# Reshaping a nanobody against an Rrf2 family regulator

A glutamate projects from a helix of the target, its negative charge surrounded by hydroxyl groups and an arginine from the nanobody's third binding loop, CDR3. The target is an Rrf2 family transcriptional regulator from a Candidatus Aminicenantes bacterium.

Target sequence: MKIPARIRYAVRILIELGKKKREPLPLHEIEKTQRVSSKFAKQILQPLERFGLVEGRRGRGGGYCLRLEPDKITLMDIFQAMGESMHLAPCLEAVGLCPRENYCGARDVWESLERILTDYFGRTTIRDLINKEQATGPD

Starting nanobody: EVQLVESGGGLVQAGGSLGLSCSASGLTVEYYQNGWYRQAPGKQREFVARILSHGGTDYADTVKGRFTISRDNAKNTVYLQMNSLKPEDTAVYYCSSVSVSGRAYWGQGTLVTVSS

Computed backbone of the complex, before any changes:
Amino acid sequence: MKIPARIRYAVRILIELGKKKREPLPLHEIEKTQRVSSKFAKQILQPLERFGLVEGRRGRGGGYCLRLEPDKITLMDIFQAMGESMHLAPCLEAVGLCPRENYCGARDVWESLERILTDYFGRTTIRDLINKEQATGPD
Amino acid sequence: EVQLVESGGGLVQAGGSLGLSCSASGLTVEYYQNGWYRQAPGKQREFVARILSHGGTDYADTVKGRFTISRDNAKNTVYLQMNSLKPEDTAVYYCSSVSVSGRAYWGQGTLVTVSS
Repeated sequence: MKIPARIRYAVRILIELGKKKREPLPLHEIEKTQRVSSKFAKQILQPLERFGLVEGRRGRGGGYCLRLEPDKITLMDIFQAMGESMHLAPCLEAVGLCPRENYCGARDVWESLERILTDYFGRTTIRDLINKEQATGPD
Repeated sequence: EVQLVESGGGLVQAGGSLGLSCSASGLTVEYYQNGWYRQAPGKQREFVARILSHGGTDYADTVKGRFTISRDNAKNTVYLQMNSLKPEDTAVYYCSSVSVSGRAYWGQGTLVTVSS
């Protein structure tokens, strides 16, 4: 079970945008701090913009900023915006993948875990992550 | 157990309005991607509308301006308001909730018939 790379970078970028209090963060600054190419940064930012989480501004002093307050952006919003999923167990993804499907007690446990993770990611905001970083600090 | 139960379907004349509800149990709709899909006889199920966990909405081109998806988190219920109905809107309407794993939960469907 792994958090997709595109999700991990999207979260880090959104944290940095949330710290800027509506001031645009230039693309080159995102590239520098995240150590990613312009192409990869745009592959993250474009879906976030289409989904309504970020806003691009052109011209001098341009860049990206959040369209929503950090406490209104959840981890589930990021998964939905990026079109990514967490693949927990193959037997949850399609009927007929497991011969034990009709009597497997473990499947009920995996389904319960799926709901727990969905609820947790639905409650966890970019504000929560910003606060976590400020409390621990790079110091 | 997760259950999604649609209600509000029925017969309505063209130009009329109809509101659908989807009551959920076993999950919290606020944390899921919720949507409405429809299936006309002999056709594939097609997207109608979705509401995202942060409240953003998206619609099929064929229903934009006429249909509105909404959510009442306190009632754990998703709605579809359908206005200016046309005969081509006739279908069985299904609600869905999509988890972090990409798994979709589906309701049983409610029939909407729009007569000329």

That glutamate is Glu114, with residues numbered sequentially along each chain and not by an antibody scheme. All structures and outcomes here come from computation, not from experiment. Each mutant is made from, and compared with, the best design so far, called the working design.

## 1. Serine 101 to lysine

In CDR3, Ser101 hydrogen-bonds to the target's Glu114 and rests against its Leu88. With lysine here, computed binding goes down sharply. No reliable bound structure emerges, so the cause is uncertain, but the long side chain may not fit, however suitable its charge looks.

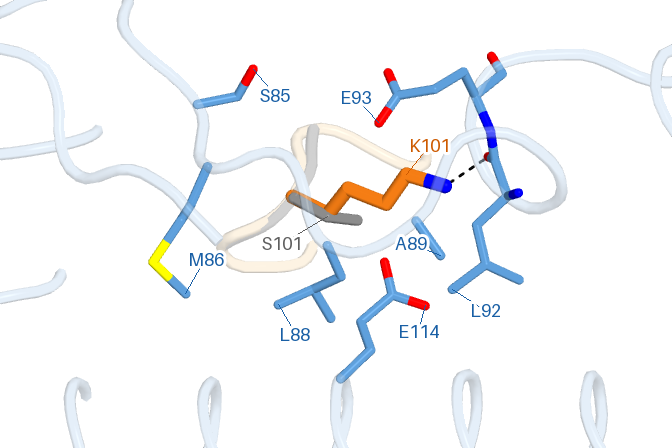
Serine 101 (gray) to lysine (orange), with target residues including Leu88 and Glu114 in blue. In every panel, a dashed line is a polar contact in that particular model; the text counts only contacts that most of the models share.

## 2. Serine 101 to tyrosine, arginine 103 to isoleucine

Ser101 bonds to the target's Glu114, while its CDR3 neighbor Arg103 forms salt bridges with that glutamate and Glu111. The double mutant is a far poorer predicted binder. It cannot be placed on the target with confidence, and added bulk, lost charge or both could be responsible.

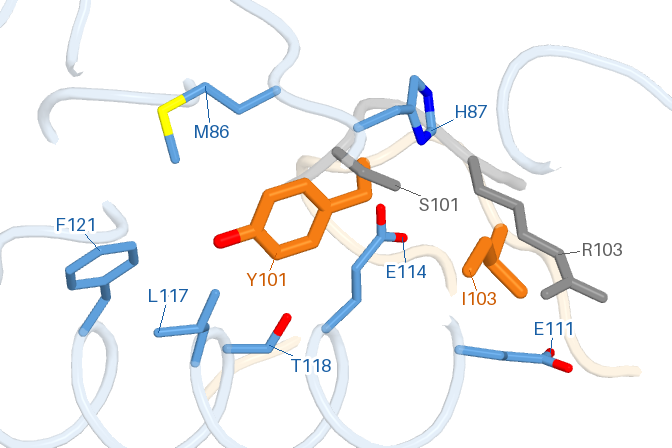
Serine 101 to tyrosine and arginine 103 to isoleucine, with the target's Met86, Glu111 and Glu114.

## 3. Serine 53 to phenylalanine

Ser53, in CDR2, hydrogen-bonds to the target's Asp77 and, through its backbone, to Gln80. The modelled interaction gets weaker. The ring touches Asp77 but cannot replace the hydroxyl's bond, and the binder's His54 loses some packing, suggesting that this spot suits a small polar group.

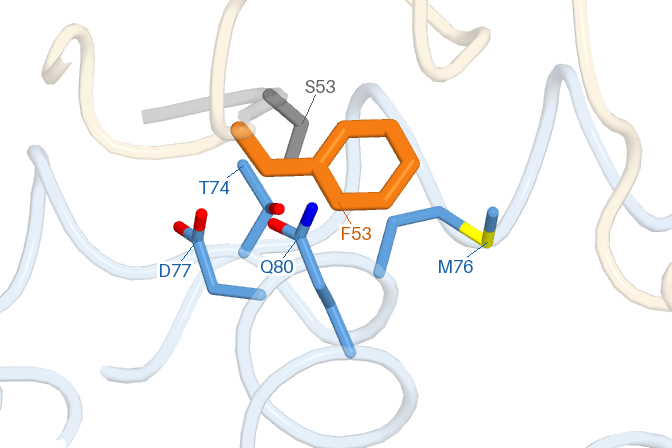
Serine 53 to phenylalanine, with the target's Asp77 and Gln80.

## 4. Serine 99 to threonine

Ser99 is another CDR3 hydroxyl bonded to the target's Glu114. Threonine brings a predicted gain and enters the working design. Its own contacts match serine's, while others shift: the binder's Tyr32 and Tyr105 gain hydrogen bonds to the target's Asp119 and Arg115, for example. The branched side chain may steady the loop.

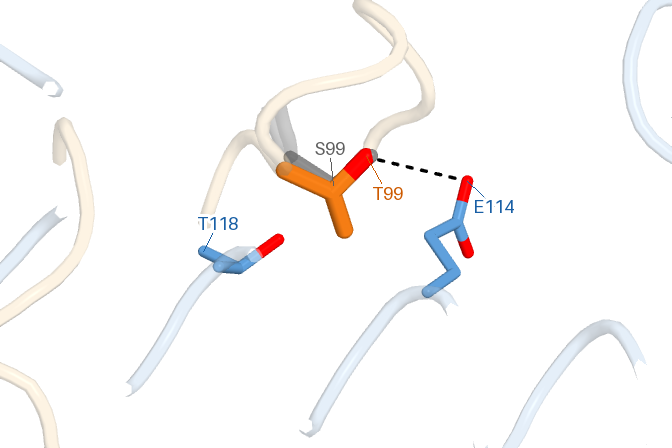
Serine 99 to threonine, with the target's Glu114 and Thr118.

## 5. Leucine 52 to tyrosine

Leu52, in CDR2, lies against the target's Phe51 and Gln80. This mutant is a better predicted binder and is carried forward. Tyrosine keeps the same partners, while the binder's Ser53 gains bonds to Gln80 and His54 to the Phe51 backbone. A flat ring probably seats the loop better on this surface.

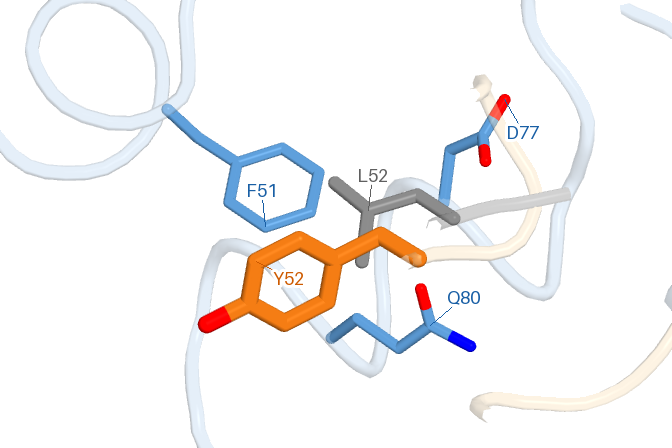
Leucine 52 to tyrosine, with the target's Phe51 and Gln80.

## 6. Tyrosine 31 to phenylalanine, serine 101 to aspartate

Tyr31, in CDR1, covers the target's Asp119, Gly122 and Arg123, and the binder's Ser101 bonds to Glu114. Together the substitutions give a predicted loss. Phenylalanine preserves the packing, while aspartate bonds to the target backbone at His87 and Leu88 but sits close to Glu114. Repulsion is plausible, though neither substitution is tested alone.

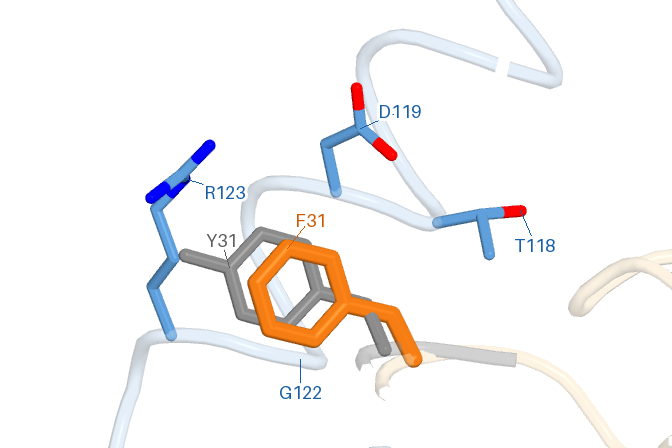
Tyrosine 31 to phenylalanine, with the target's Asp119, Gly122 and Arg123.

## 7. Valine 98 to aspartate, serine 101 to aspartate

In CDR3, Val98 has no lasting contact with the target, whereas Ser101 engages Glu114. By the model, this mutant is much less likely to bind, and it yields no trustworthy complex. The added acids may be repelled by the target's glutamates, or losing valine may disturb the loop.

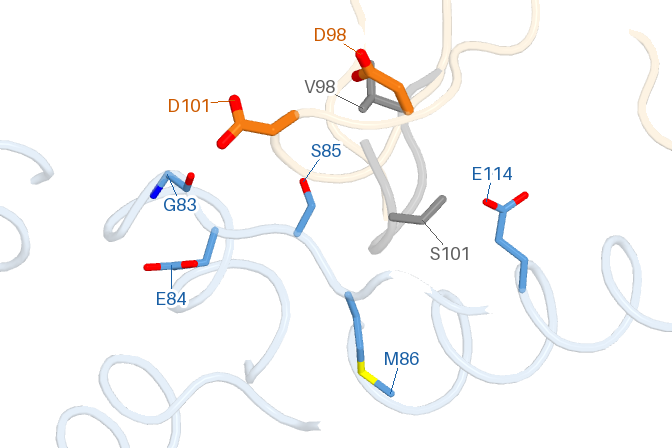
Valine 98 and serine 101 to aspartate, laid onto the earlier design's pose, with the target's Glu84, Met86 and Glu114.

## 8. Tyrosine 31 to glutamate

This substitution replaces the ring lying over the target's Asp119, Gly122 and Arg123. Computed binding goes down. Glutamate still touches Gly122 and Arg123, but its charge is probably unwelcome beside Asp119. The binder's Ser53 also loses its bonds to the target's Asp77 and Gln80.

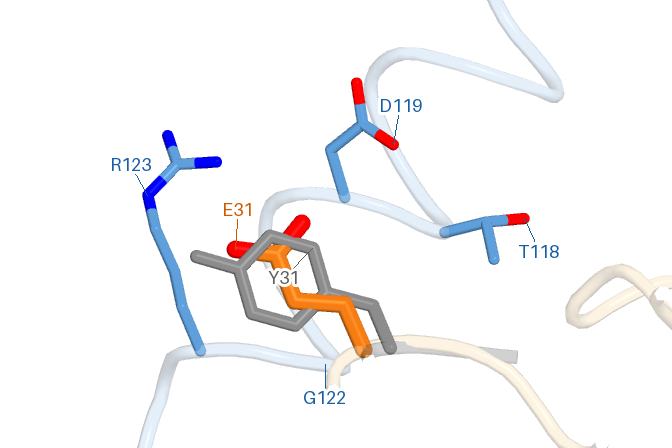
Tyrosine 31 to glutamate, with the target's Asp119, Gly122 and Arg123.

## 9. Tyrosine 31 to histidine, serine 53 to threonine

The binder's Tyr31 touches the target's Asp119 without bonding to it, and Ser53 bonds to the target's Asp77 and Gln80. The modelled interaction gets stronger, so both substitutions join Tyr52 and Thr99 in the working design. His31 hydrogen-bonds to Asp119, while Thr53 keeps serine's partners and adds packing against the target's Met76 and Gln80. Either or both could account for the gain.

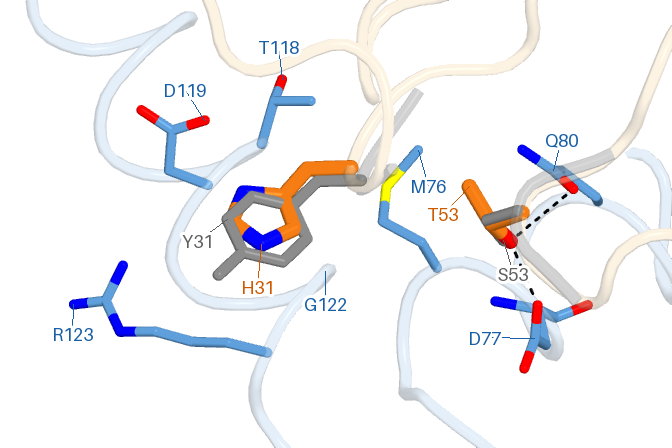
Tyrosine 31 to histidine and serine 53 to threonine, with the target's Met76, Asp77, Gln80 and Asp119.

## 10. Tyrosine 32 to serine

Tyr32, in CDR1, leans on the target's Thr118. Serine makes a poorer predicted binder. It only grazes the target and is probably too short to replace the ring, despite new contacts elsewhere in CDR1.

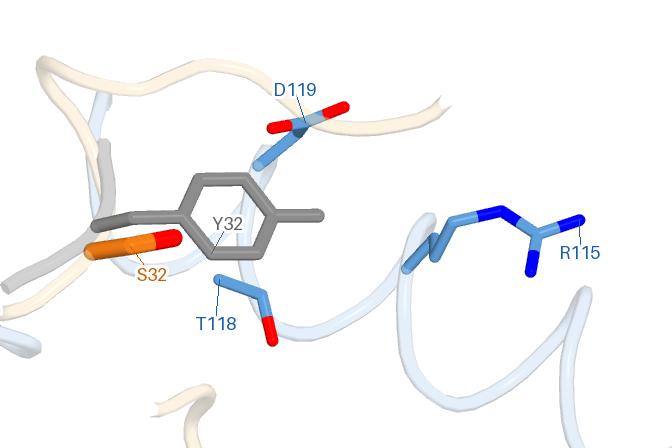
Tyrosine 32 to serine, with the target's Arg115, Thr118 and Asp119.

## 11. Histidine 31 to tyrosine, histidine 54 to asparagine

His31 bonds to the target's Asp119, and His54, in CDR2, nestles against the target's Phe51, Leu68 and Asp77. The result is a predicted loss. Tyr31 lacks the Asp119 bond, while Asn54 keeps histidine's hydrogen bonds but loses the packing against Leu68 and Asp77. Their effects cannot be separated here.

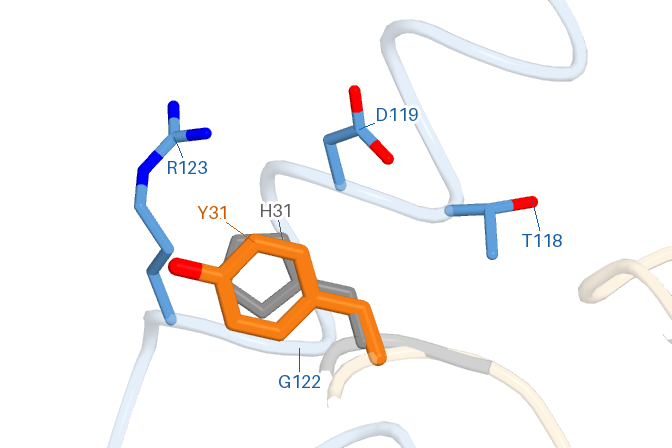
Histidine 31 to tyrosine, with the target's Asp119, Gly122 and Arg123.

## 12. Arginine 103 to valine

Arg103 now forms a salt bridge with the target's Glu114 and bonds to its Leu92 backbone. Computed binding falls steeply with valine. The short, uncharged side chain hardly reaches either residue, which suggests that arginine's length and charge matter here.

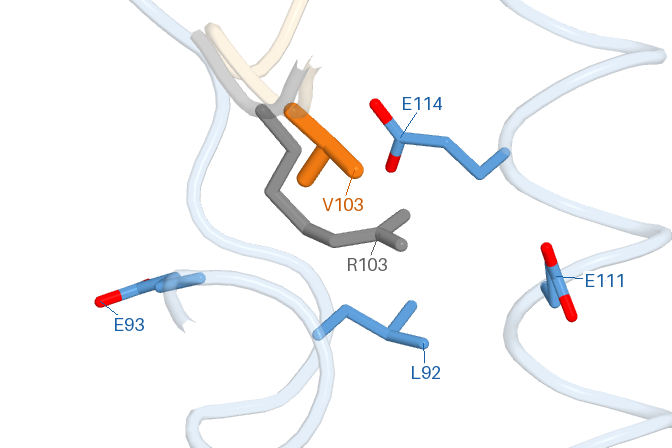
Arginine 103 to valine, with the target's Leu92, Glu111 and Glu114.

## 13. Tyrosine 52 to lysine

Tyr52 spans the target's Phe51 and Gln80. The lysine mutant is less likely to bind, by the model. Lys52 touches Phe51 and bonds to its backbone, but both it and the neighboring Thr53 let go of Gln80. A flexible chain seems a poor replacement for a broad ring.

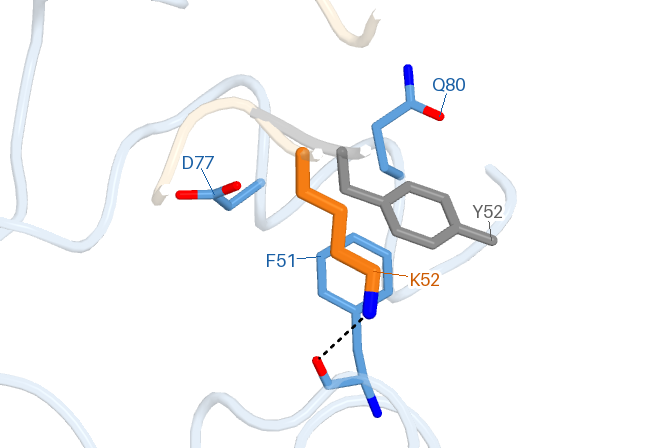
Tyrosine 52 to lysine, with the target's Phe51 and Gln80.

## 14. Valine 100 to proline

Val100, in CDR3, sits among the target's Met76, Phe79, Thr118 and Phe121, its backbone bonding to Met86 and Thr118. The modelled interaction gets much weaker. Proline retains a bond to Met86 but loses the Thr118 bond and contact with the phenylalanines. Its rigid ring and lack of a backbone NH probably reshape the loop.

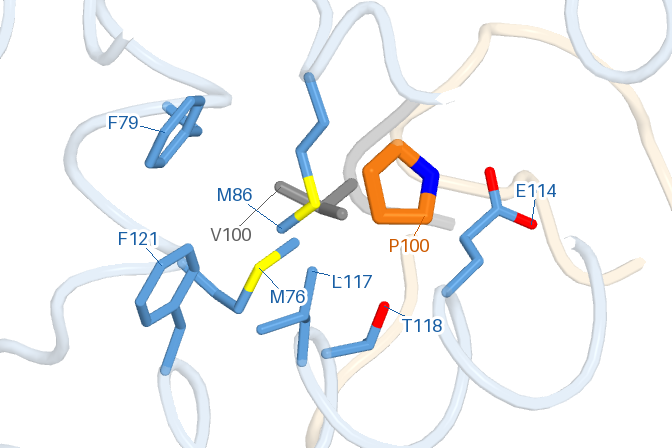
Valine 100 to proline, with the target's Met76, Phe79, Met86, Thr118 and Phe121.

## 15. Serine 101 to glycine

This substitution removes a hydroxyl bonded to the target's Glu114. Computed binding is about the same, and the working design keeps serine. Glycine makes only faint contact, so that bond appears dispensable, and small size may matter more.

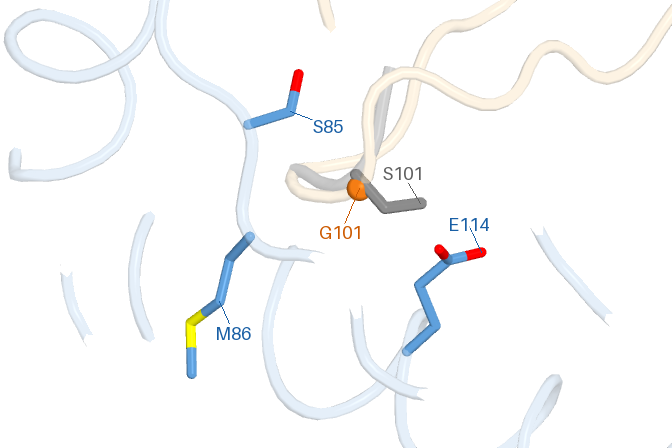
Serine 101 to glycine, with the target's Ser85, Met86 and Glu114.

## 16. Tyrosine 52 to phenylalanine

Here the ring against the target's Phe51 and Gln80 loses its hydroxyl. The modelled interaction holds roughly steady, and tyrosine stays. Phenylalanine makes the same contacts, implying that the ring does the work.

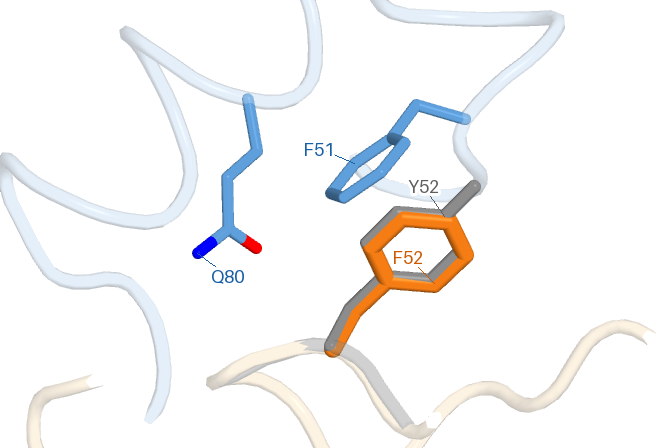
Tyrosine 52 to phenylalanine, with the target's Phe51 and Gln80.

## 17. Tyrosine 52 to phenylalanine, valine 100 to threonine

Tyr52 rests on the target's Phe51 and Gln80, while the binder's Val100 occupies the hydrophobic patch around Phe79. This pair makes a poorer predicted binder. Thr100 keeps its backbone bonds but loses the target's Met76 and Phe79, and Phe52 loses Gln80. Since phenylalanine alone changes little, the likely cause is threonine's polar hydroxyl in nonpolar surroundings.

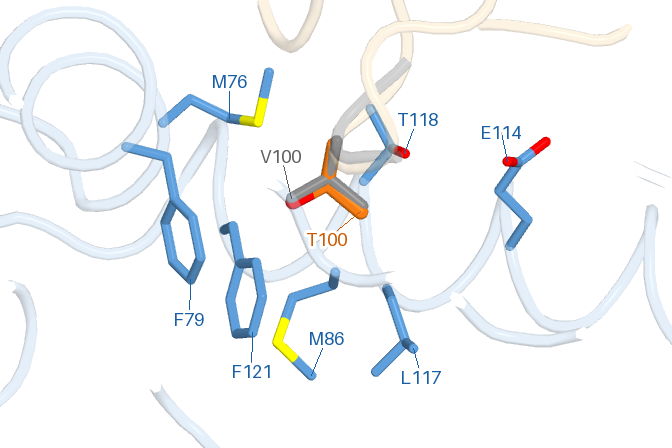
Valine 100 to threonine, with the target's Met76, Phe79 and Phe121.

## The resulting design

The best design is mutant 9, a far better predicted binder than the start. It carries tyrosine 31 to histidine, leucine 52 to tyrosine, serine 53 to threonine and serine 99 to threonine.

Final nanobody: EVQLVESGGGLVQAGGSLGLSCSASGLTVEHYQNGWYRQAPGKQREFVARIYTHGGTDYADTVKGRFTISRDNAKNTVYLQMNSLKPEDTAVYYCSSVTVSGRAYWGQGTLVTVSS

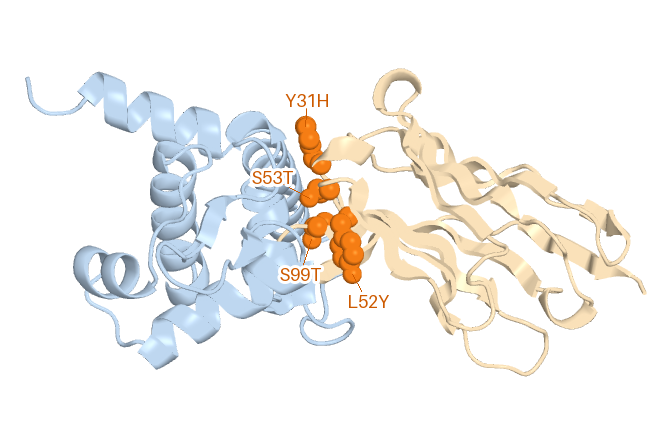
The final complex, with the target in pale blue, the binder in pale orange and the side chains that differ from the start as orange spheres.

## What this target wants from a binder

In CDR3, the predictions favor valine at 100, compact and nonpolar against the target's Met76, Phe79 and Phe121, and arginine at 103, reaching the target's Glu114. Threonine is preferred to serine at 99, and 101 does best with something as small as serine or glycine.

In CDR2, they favor an aromatic ring at 52 against the target's Phe51 and Gln80, and a small hydroxyl-bearing residue at 53 beside its Asp77. In CDR1, tyrosine suits 32. Histidines at 31 and 54 and threonine at 53 also belong to the best design, though their support comes from paired substitutions.

The predictions argue against acids beside the target's Glu114 or Asp119, bulky residues at binder positions 53 and 101, lysine at 52, proline or a polar side chain at 100, and short replacements at 32 and 103.